# Replacements in a minibinder against a Legionellaceae CFEM domain protein

An arginine stands beside a patch of leucine and methionine side chains on the target, an extracellular membrane CFEM domain-containing protein from Legionellaceae. The starting design, a 94-residue helical minibinder, lays its second helix across this patch and its fourth helix nearby. All structures and outcomes described here are computed, and none has been measured.

Target sequence: MNGSIKGVLACCLLAFGSASFAACPSAAPITSAQFCQSFKAATECHCVFSGLRGGICTNMNQFYIKMINTLGTLPRVCSLQRYTATQECIDDWNCYRYGGLTSDGQLCSGTGHACD

Starting binder sequence: SEKAKAQKAEIMAKLEPKVKEYVKEAEEIIQKAKTEDAKEWLRMIVKLQVEQVRDEFKEAFDAYGFEEILEALKSFTFKPHKEAIKRAVDYFNN

Backbone model:
């Protein structure tokens, strides 16, 4: 019985009911310690909502590479995706994959480390 | 092995007509998007959907036998994928 309840809820959220792109979580700011986990969660939600399954959606590097291979560049990917502003998308992915400093000189995820 | 390679090739060959029909149907839906940018994004999503399905059937041989995979293929449908594209078109149009 317990497994059936969880399965029904997941199915309803993905199928037809109240789900929309607006239902996906937002990433925390790129300077936050919660950025890595929150950006991954938001990206996976948008990926699954698009009709892709967990395999591609749970591997952030694989999803990134597939988008770049199809659309050419990160700026192009981000200009088309519409979940977030183009520059926010660019900064988020650069911080997630490479770490370092944001465009305004602050540390990605509070540490400067890539998220992996 | 040679038998396993032939079985994979048979599954993938039987999958391809379903892929071709889906891609045609998805393109018809994508044409309803109001902007060329939305169409370009959605064509990428359809490409990735198809790649994932192909990979899932290839990888199924790691866990299942040929007859089980063949039965799954017979019942397989792109309906959930098509519904996601319809939702995405509606999202991009609003």
């Amino acid at each position: 019985m317990n497994g059936s309840i969880k399965g029904v809820l997941a199915c309803c959220l993905l199928a037809f009911g109240s789900a929309s792109f607006a239902a996906c979580p937002s990433a925390a700011p790129i300077t936050s310690a919660q950025f890595c986990q929150s950006f991954k969660a938001a990206t996976e939600c948008h990926c699954v909502f698009s009709g892709l399954r967990g395999g591609i959606c749970t591997n952030m590097n694989q999803f990134y590479i597939k988008m770049i291979n199809t659309l050419g560049t990160l700026p192009r990917v981000c200009s088309l995706q519409r979940y977030t502003a183009t520059q926010e998308c660019i900064d988020d992915w650069n911080c997630y994959r490479y770490g370092g400093l944001t465009s305004d000189g602050q540390l990605c995820s509070g540490t400067g480390h890539a998220c992996d | 092995s040679e038998k396993a390679k032939a079985q994979k090739a048979e599954i993938m060959a039987k999958l391809e007509p379903k892929v071709k029909e889906y891609v045609k149907e998805a393109e018809e839906i994508i044409q309803k998007a109001k902007t060329e940018d939305a169409k370009e994004w959605l064509r990428m999503i359809v490409k990735l959907q198809v790649e994932q399905v192909r990979d899932e059937f290839k990888e199924a041989f790691d866990a299942y036998g040929f007859e089980e995979i063949l039965e799954a293929l017979k019942s397989f449908t792109f309906k959930p994928h098509k519904e996601a594209i319809k939702r995405a078109v509606d999202y991009f149009n609003n």

Each design makes one replacement in the parent, the best binder so far, and is compared with it.

## Helix 2 opposite target Arg76

Glu40Lys replaces a binder glutamate that forms a salt bridge with target Arg76 and rests against Leu71 and Leu80. The design ranks lower than the parent. The lysine puts a positive charge near Arg76, probably turning an attraction into a repulsion, and a new contact between binder Tyr64 and target Ile5 does not compensate.

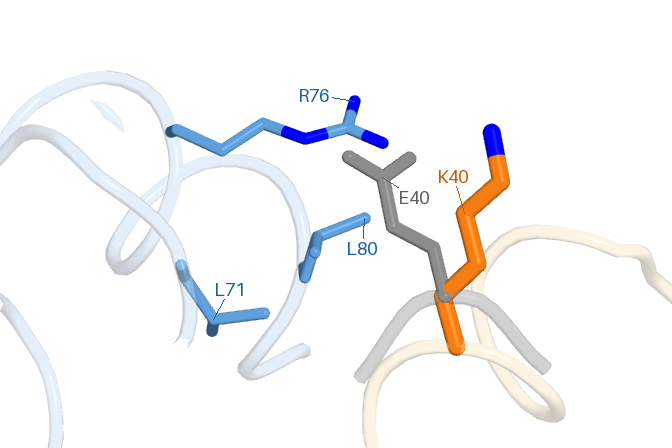
Glu40Lys, with the old side chain in gray, the new one in orange, and target Leu71, Arg76 and Leu80 in blue. These views use one predicted model apiece and draw its polar contacts as dashes; a bond that most other predictions lack is treated as absent in the text.

Glu40Arg exchanges the same salt-bridging glutamate for arginine. The calculation strongly disfavors it. Like charges again sit close together, the likely cause, though the contacts do not show why arginine fares worse than lysine.

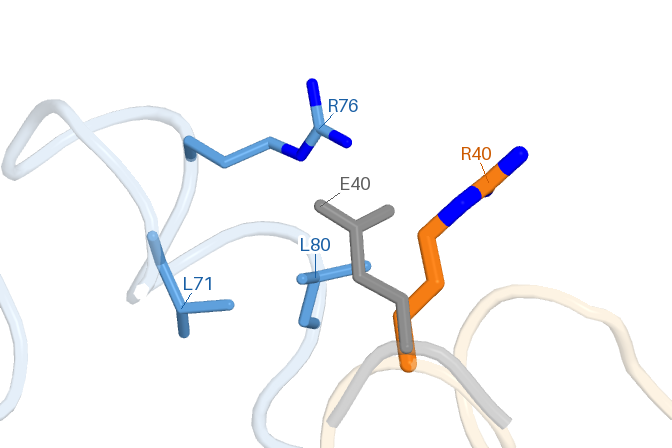
Glu40Arg with target Leu71, Arg76 and Leu80.

Glu40Phe puts an uncharged ring where the glutamate meets Arg76 and the leucines. It comes out behind in the prediction. The ring touches target Leu80, but the salt bridge and the Leu71 contact are gone, which suggests that nonpolar packing cannot stand in for a negative charge here. Glu40 stays.

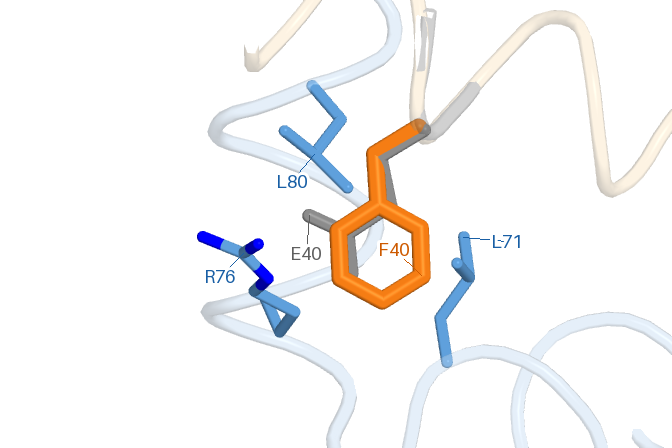
Glu40Phe with target Leu71, Arg76 and Leu80.

## Helix 4 and the middle of helix 2

Glu83Phe changes a residue on binder helix 4 that has no steady contact with the target. The design ranks about level with the parent, which is kept. The phenylalanine finds no lasting partner either, so its nonpolar surface probably goes unused.

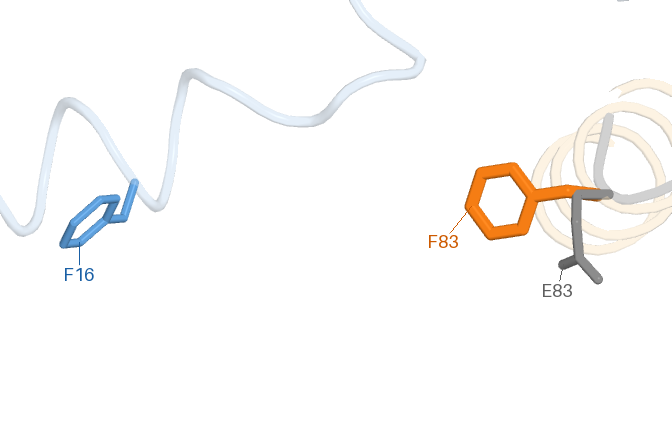
Glu83Phe with target Phe16.

Met44Leu alters a helix 2 residue lying against target Met67, Thr70 and Leu71. This binder is predicted to bind much more weakly. Leucine touches the same residues, so the contacts alone do not explain the drop. Perhaps the flexible, unbranched methionine fits a surface that a branched side chain cannot follow.

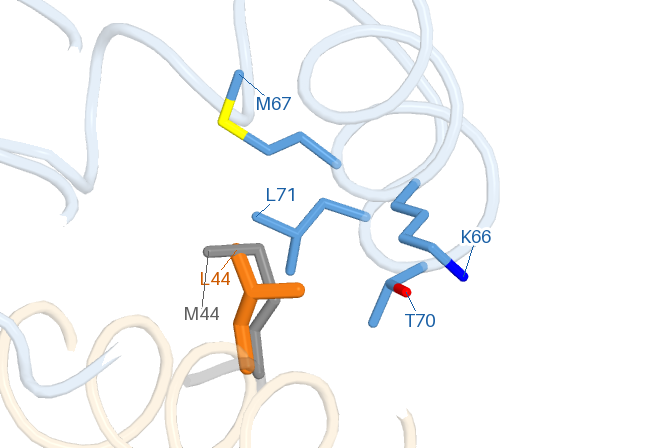
Met44Leu with target Lys66, Met67, Thr70 and Leu71.

Tyr91Phe removes the hydroxyl from a helix 4 tyrosine that touches target Phe21 and hydrogen-bonds to the backbone of Arg82. The design ranks higher and becomes the parent. The ring now lies against target Phe21, Arg82 and Tyr83. Elsewhere, binder Tyr64 meets target Ile5 and Val8, and binder Glu68 also reaches Ile5. Freed from the geometry of a hydrogen bond, the ring may settle more snugly.

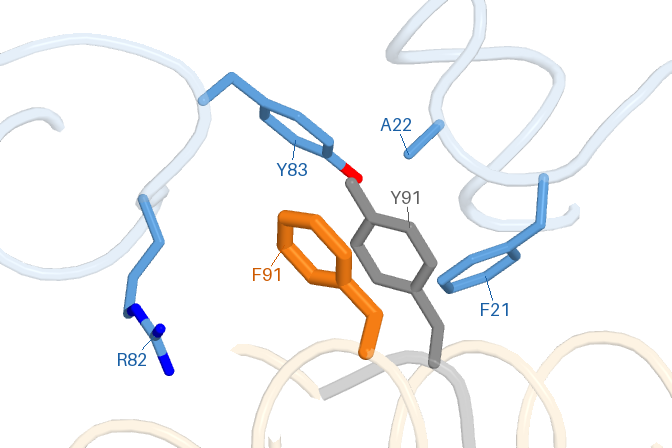
Tyr91Phe with target Phe21, Ala22, Arg82 and Tyr83.

## Along the face of helix 2

Leu48Glu, made with Phe91 in place, swaps out a binder leucine that contacts target Leu52 and Lys66. It is predicted to impair binding severely. No reliable bound arrangement emerges, so the new contacts are unknown. Burying a carboxylate against Leu52 plausibly costs more than the nearby lysine could repay.

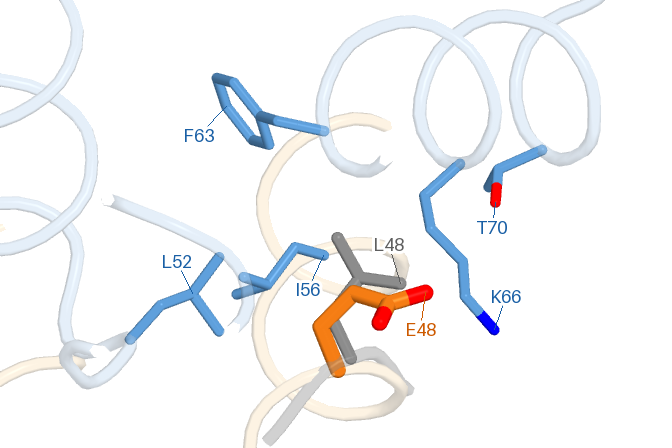
Leu48Glu with target Leu52, Ile56, Phe63, Lys66 and Thr70.

Trp41Ser replaces a binder tryptophan that spans target Met67, Leu71, Leu80 and Gln81. The design ranks far lower. Again the binder cannot be placed with confidence, probably because a small polar serine leaves the largely nonpolar patch uncovered.

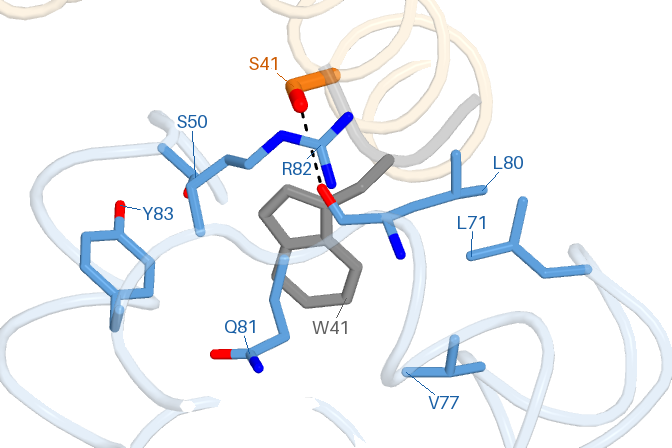
Trp41Ser with target residues including Leu71, Val77, Leu80 and Gln81.

Glu56Pro changes the binder glutamate that pairs with target Arg53. The prediction puts it far behind. Proline makes no steady contact, binder Tyr64 leaves target Val8, and binder Pro80 and His81 leave target Phe16. Proline lacks the amide hydrogen that a helix uses, so distortion may add to the loss of the salt bridge; this design cannot separate the two effects.

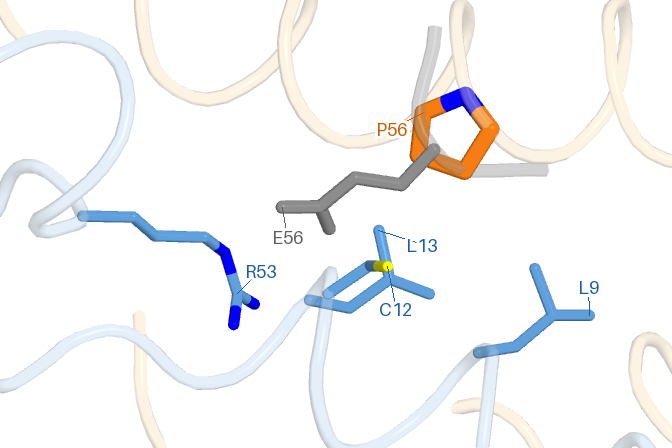
Glu56Pro with target Leu9, Cys12, Leu13 and Arg53.

Leu48Val returns to the leucine against target Leu52 and Lys66, this time with a nonpolar replacement. It is strongly disfavored by the calculation. Valine keeps both neighbors, but binder Asp37 loses its salt bridge to target Arg76, Lys47 its hydrogen bond to target Thr70, and Tyr64 its contact with target Val8. The shorter side chain may shift how the helix sits. Together with Leu48Glu, this suggests that the position needs leucine's shape as well as its nonpolar character.

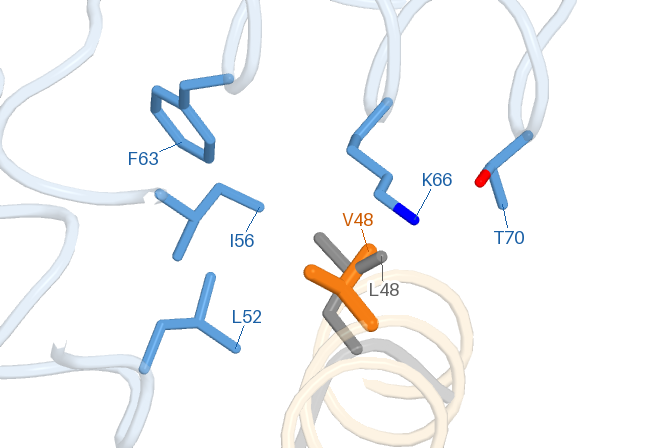
Leu48Val with target Leu52, Ile56, Phe63, Lys66 and Thr70.

Asp37Met replaces the binder's other acidic partner of target Arg76, which also touches Leu80. Predicted binding is much weaker. Methionine lies against target Ser79 and Leu80 with no salt bridge, the Lys47 hydrogen bond to target Thr70 disappears, and binder Tyr64 parts from target Ile5 and Val8. As at position 40, charge pairing seems worth more than extra nonpolar surface.

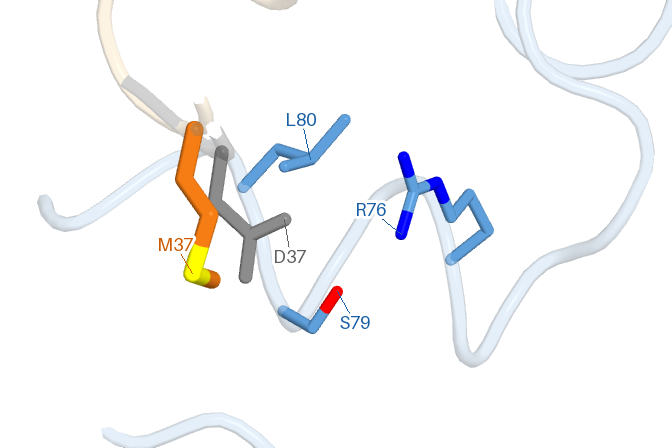
Asp37Met with target Arg76, Ser79 and Leu80.

Ile45Pro changes a binder residue resting on target Ser50. The design ranks lower. Proline still touches Ser50, but binder Glu40, Lys47 and Tyr64 lose their respective contacts with target Leu71, Thr70 and Val8. A disturbance of helix 2 is a likely cause.

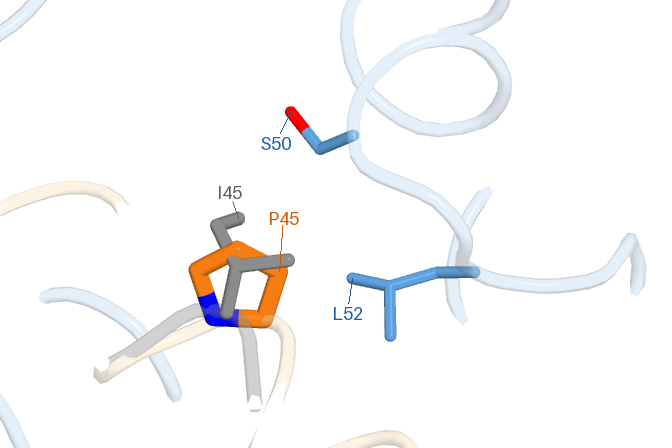
Ile45Pro with target Ser50 and Leu52.

## Around target Tyr83 and Ser50

Phe91Thr puts a small polar residue in place of the binder ring that meets target Phe21, Arg82 and Tyr83. The calculation disfavors it, and Phe91 stays. Threonine only grazes Phe21, while binder Glu56 loses its salt bridge to target Arg53 and Tyr64 leaves target Val8. The residues seen at position 91 suggest a preference for a large ring without a polar tip.

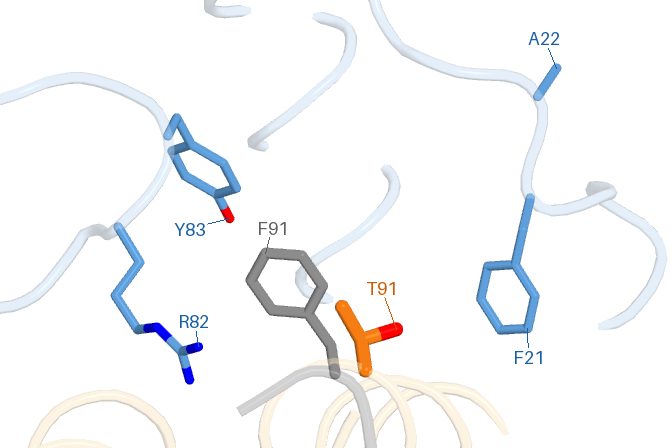
Phe91Thr with target Phe21, Ala22, Arg82 and Tyr83.

Gln49Glu turns a binder amide lying against target Leu52 into an acid of nearly the same shape. The design comes out far behind in the prediction. Its placement on the target is too uncertain to assign contacts. One possible reason is the cost of stripping water from a charge that has no partner.

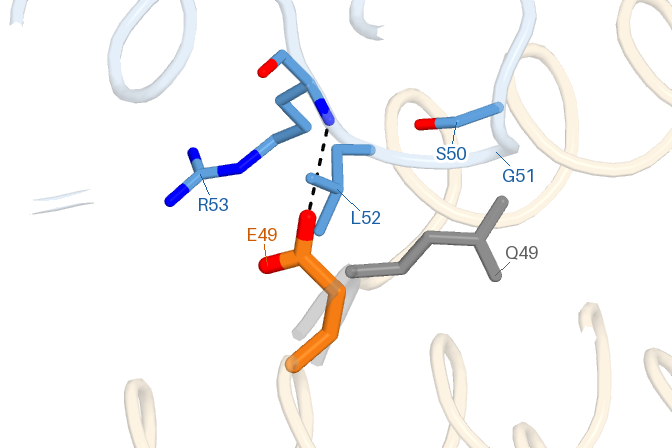
Gln49Glu with target Ser50, Gly51, Leu52 and Arg53.

Ala88Met lengthens a residue on binder helix 4 that has no steady target contact. The replacement is predicted to improve binding and is carried forward. Methionine reaches target Phe49 and Ser50, binder Trp41 gains target Val77, and binder Ala84 gains Ser50, although binder Tyr64 and Glu68 let go of target Ile5. The longer side chain probably fills space that alanine leaves open.

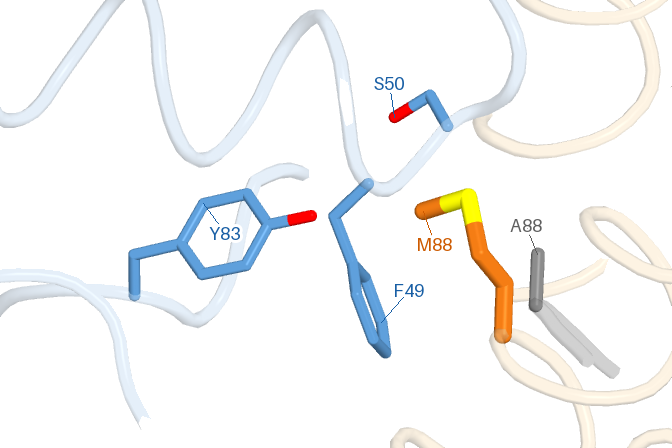
Ala88Met with target Phe49, Ser50 and Tyr83.

## Helix 3 opposite target Leu9

Ala72Val enlarges a binder alanine that touches target Leu9. The ranking is essentially unchanged, and the parent keeps alanine. Valine meets the same leucine and nothing new, so its extra bulk seems to add little.

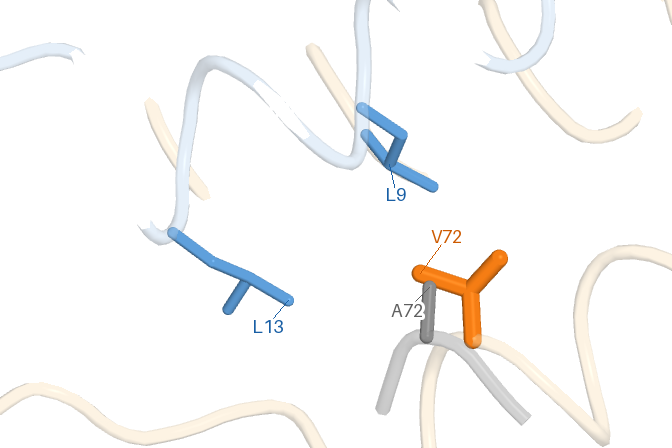
Ala72Val with target Leu9 and Leu13.

## The whole interface

The best design carries Tyr91Phe and Ala88Met. It ranks far higher than the start, and its interface is predicted with confidence.

Final binder sequence: SEKAKAQKAEIMAKLEPKVKEYVKEAEEIIQKAKTEDAKEWLRMIVKLQVEQVRDEFKEAFDAYGFEEILEALKSFTFKPHKEAIKRMVDFFNN

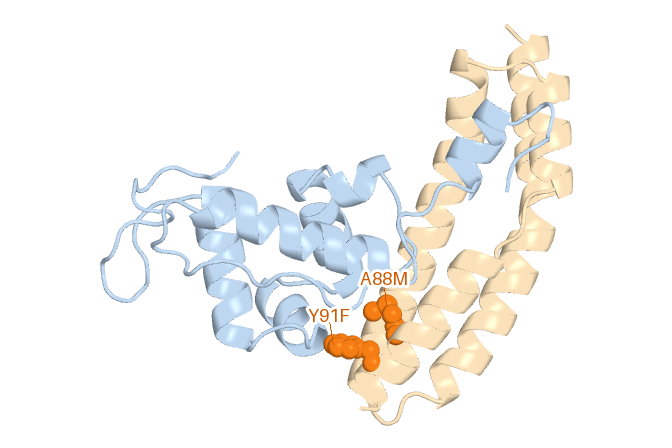
The final complex, with the target in pale blue, the binder in pale orange, and binder Met88 and Phe91 as orange spheres.

The predictions favor a binder whose second helix offers acidic side chains at positions 37 and 40 to target Arg76, and probably at 56 to target Arg53. Between them, they favor Trp41, Met44 and Leu48 against the target's nonpolar surface, with a neutral glutamine at 49. On helix 4, they favor a long nonpolar side chain at 88 that reaches target Phe49, and phenylalanine at 91 against target Arg82 and Tyr83.

The calculation disfavors positive charge at binder position 40, acids at 48 or 49, small polar residues at 41 or 91, and proline within helix 2. Even the conservative replacements tried at 44 and 48 are predicted to be costly, while added bulk that finds no new partner, as at 72 and 83, makes little difference.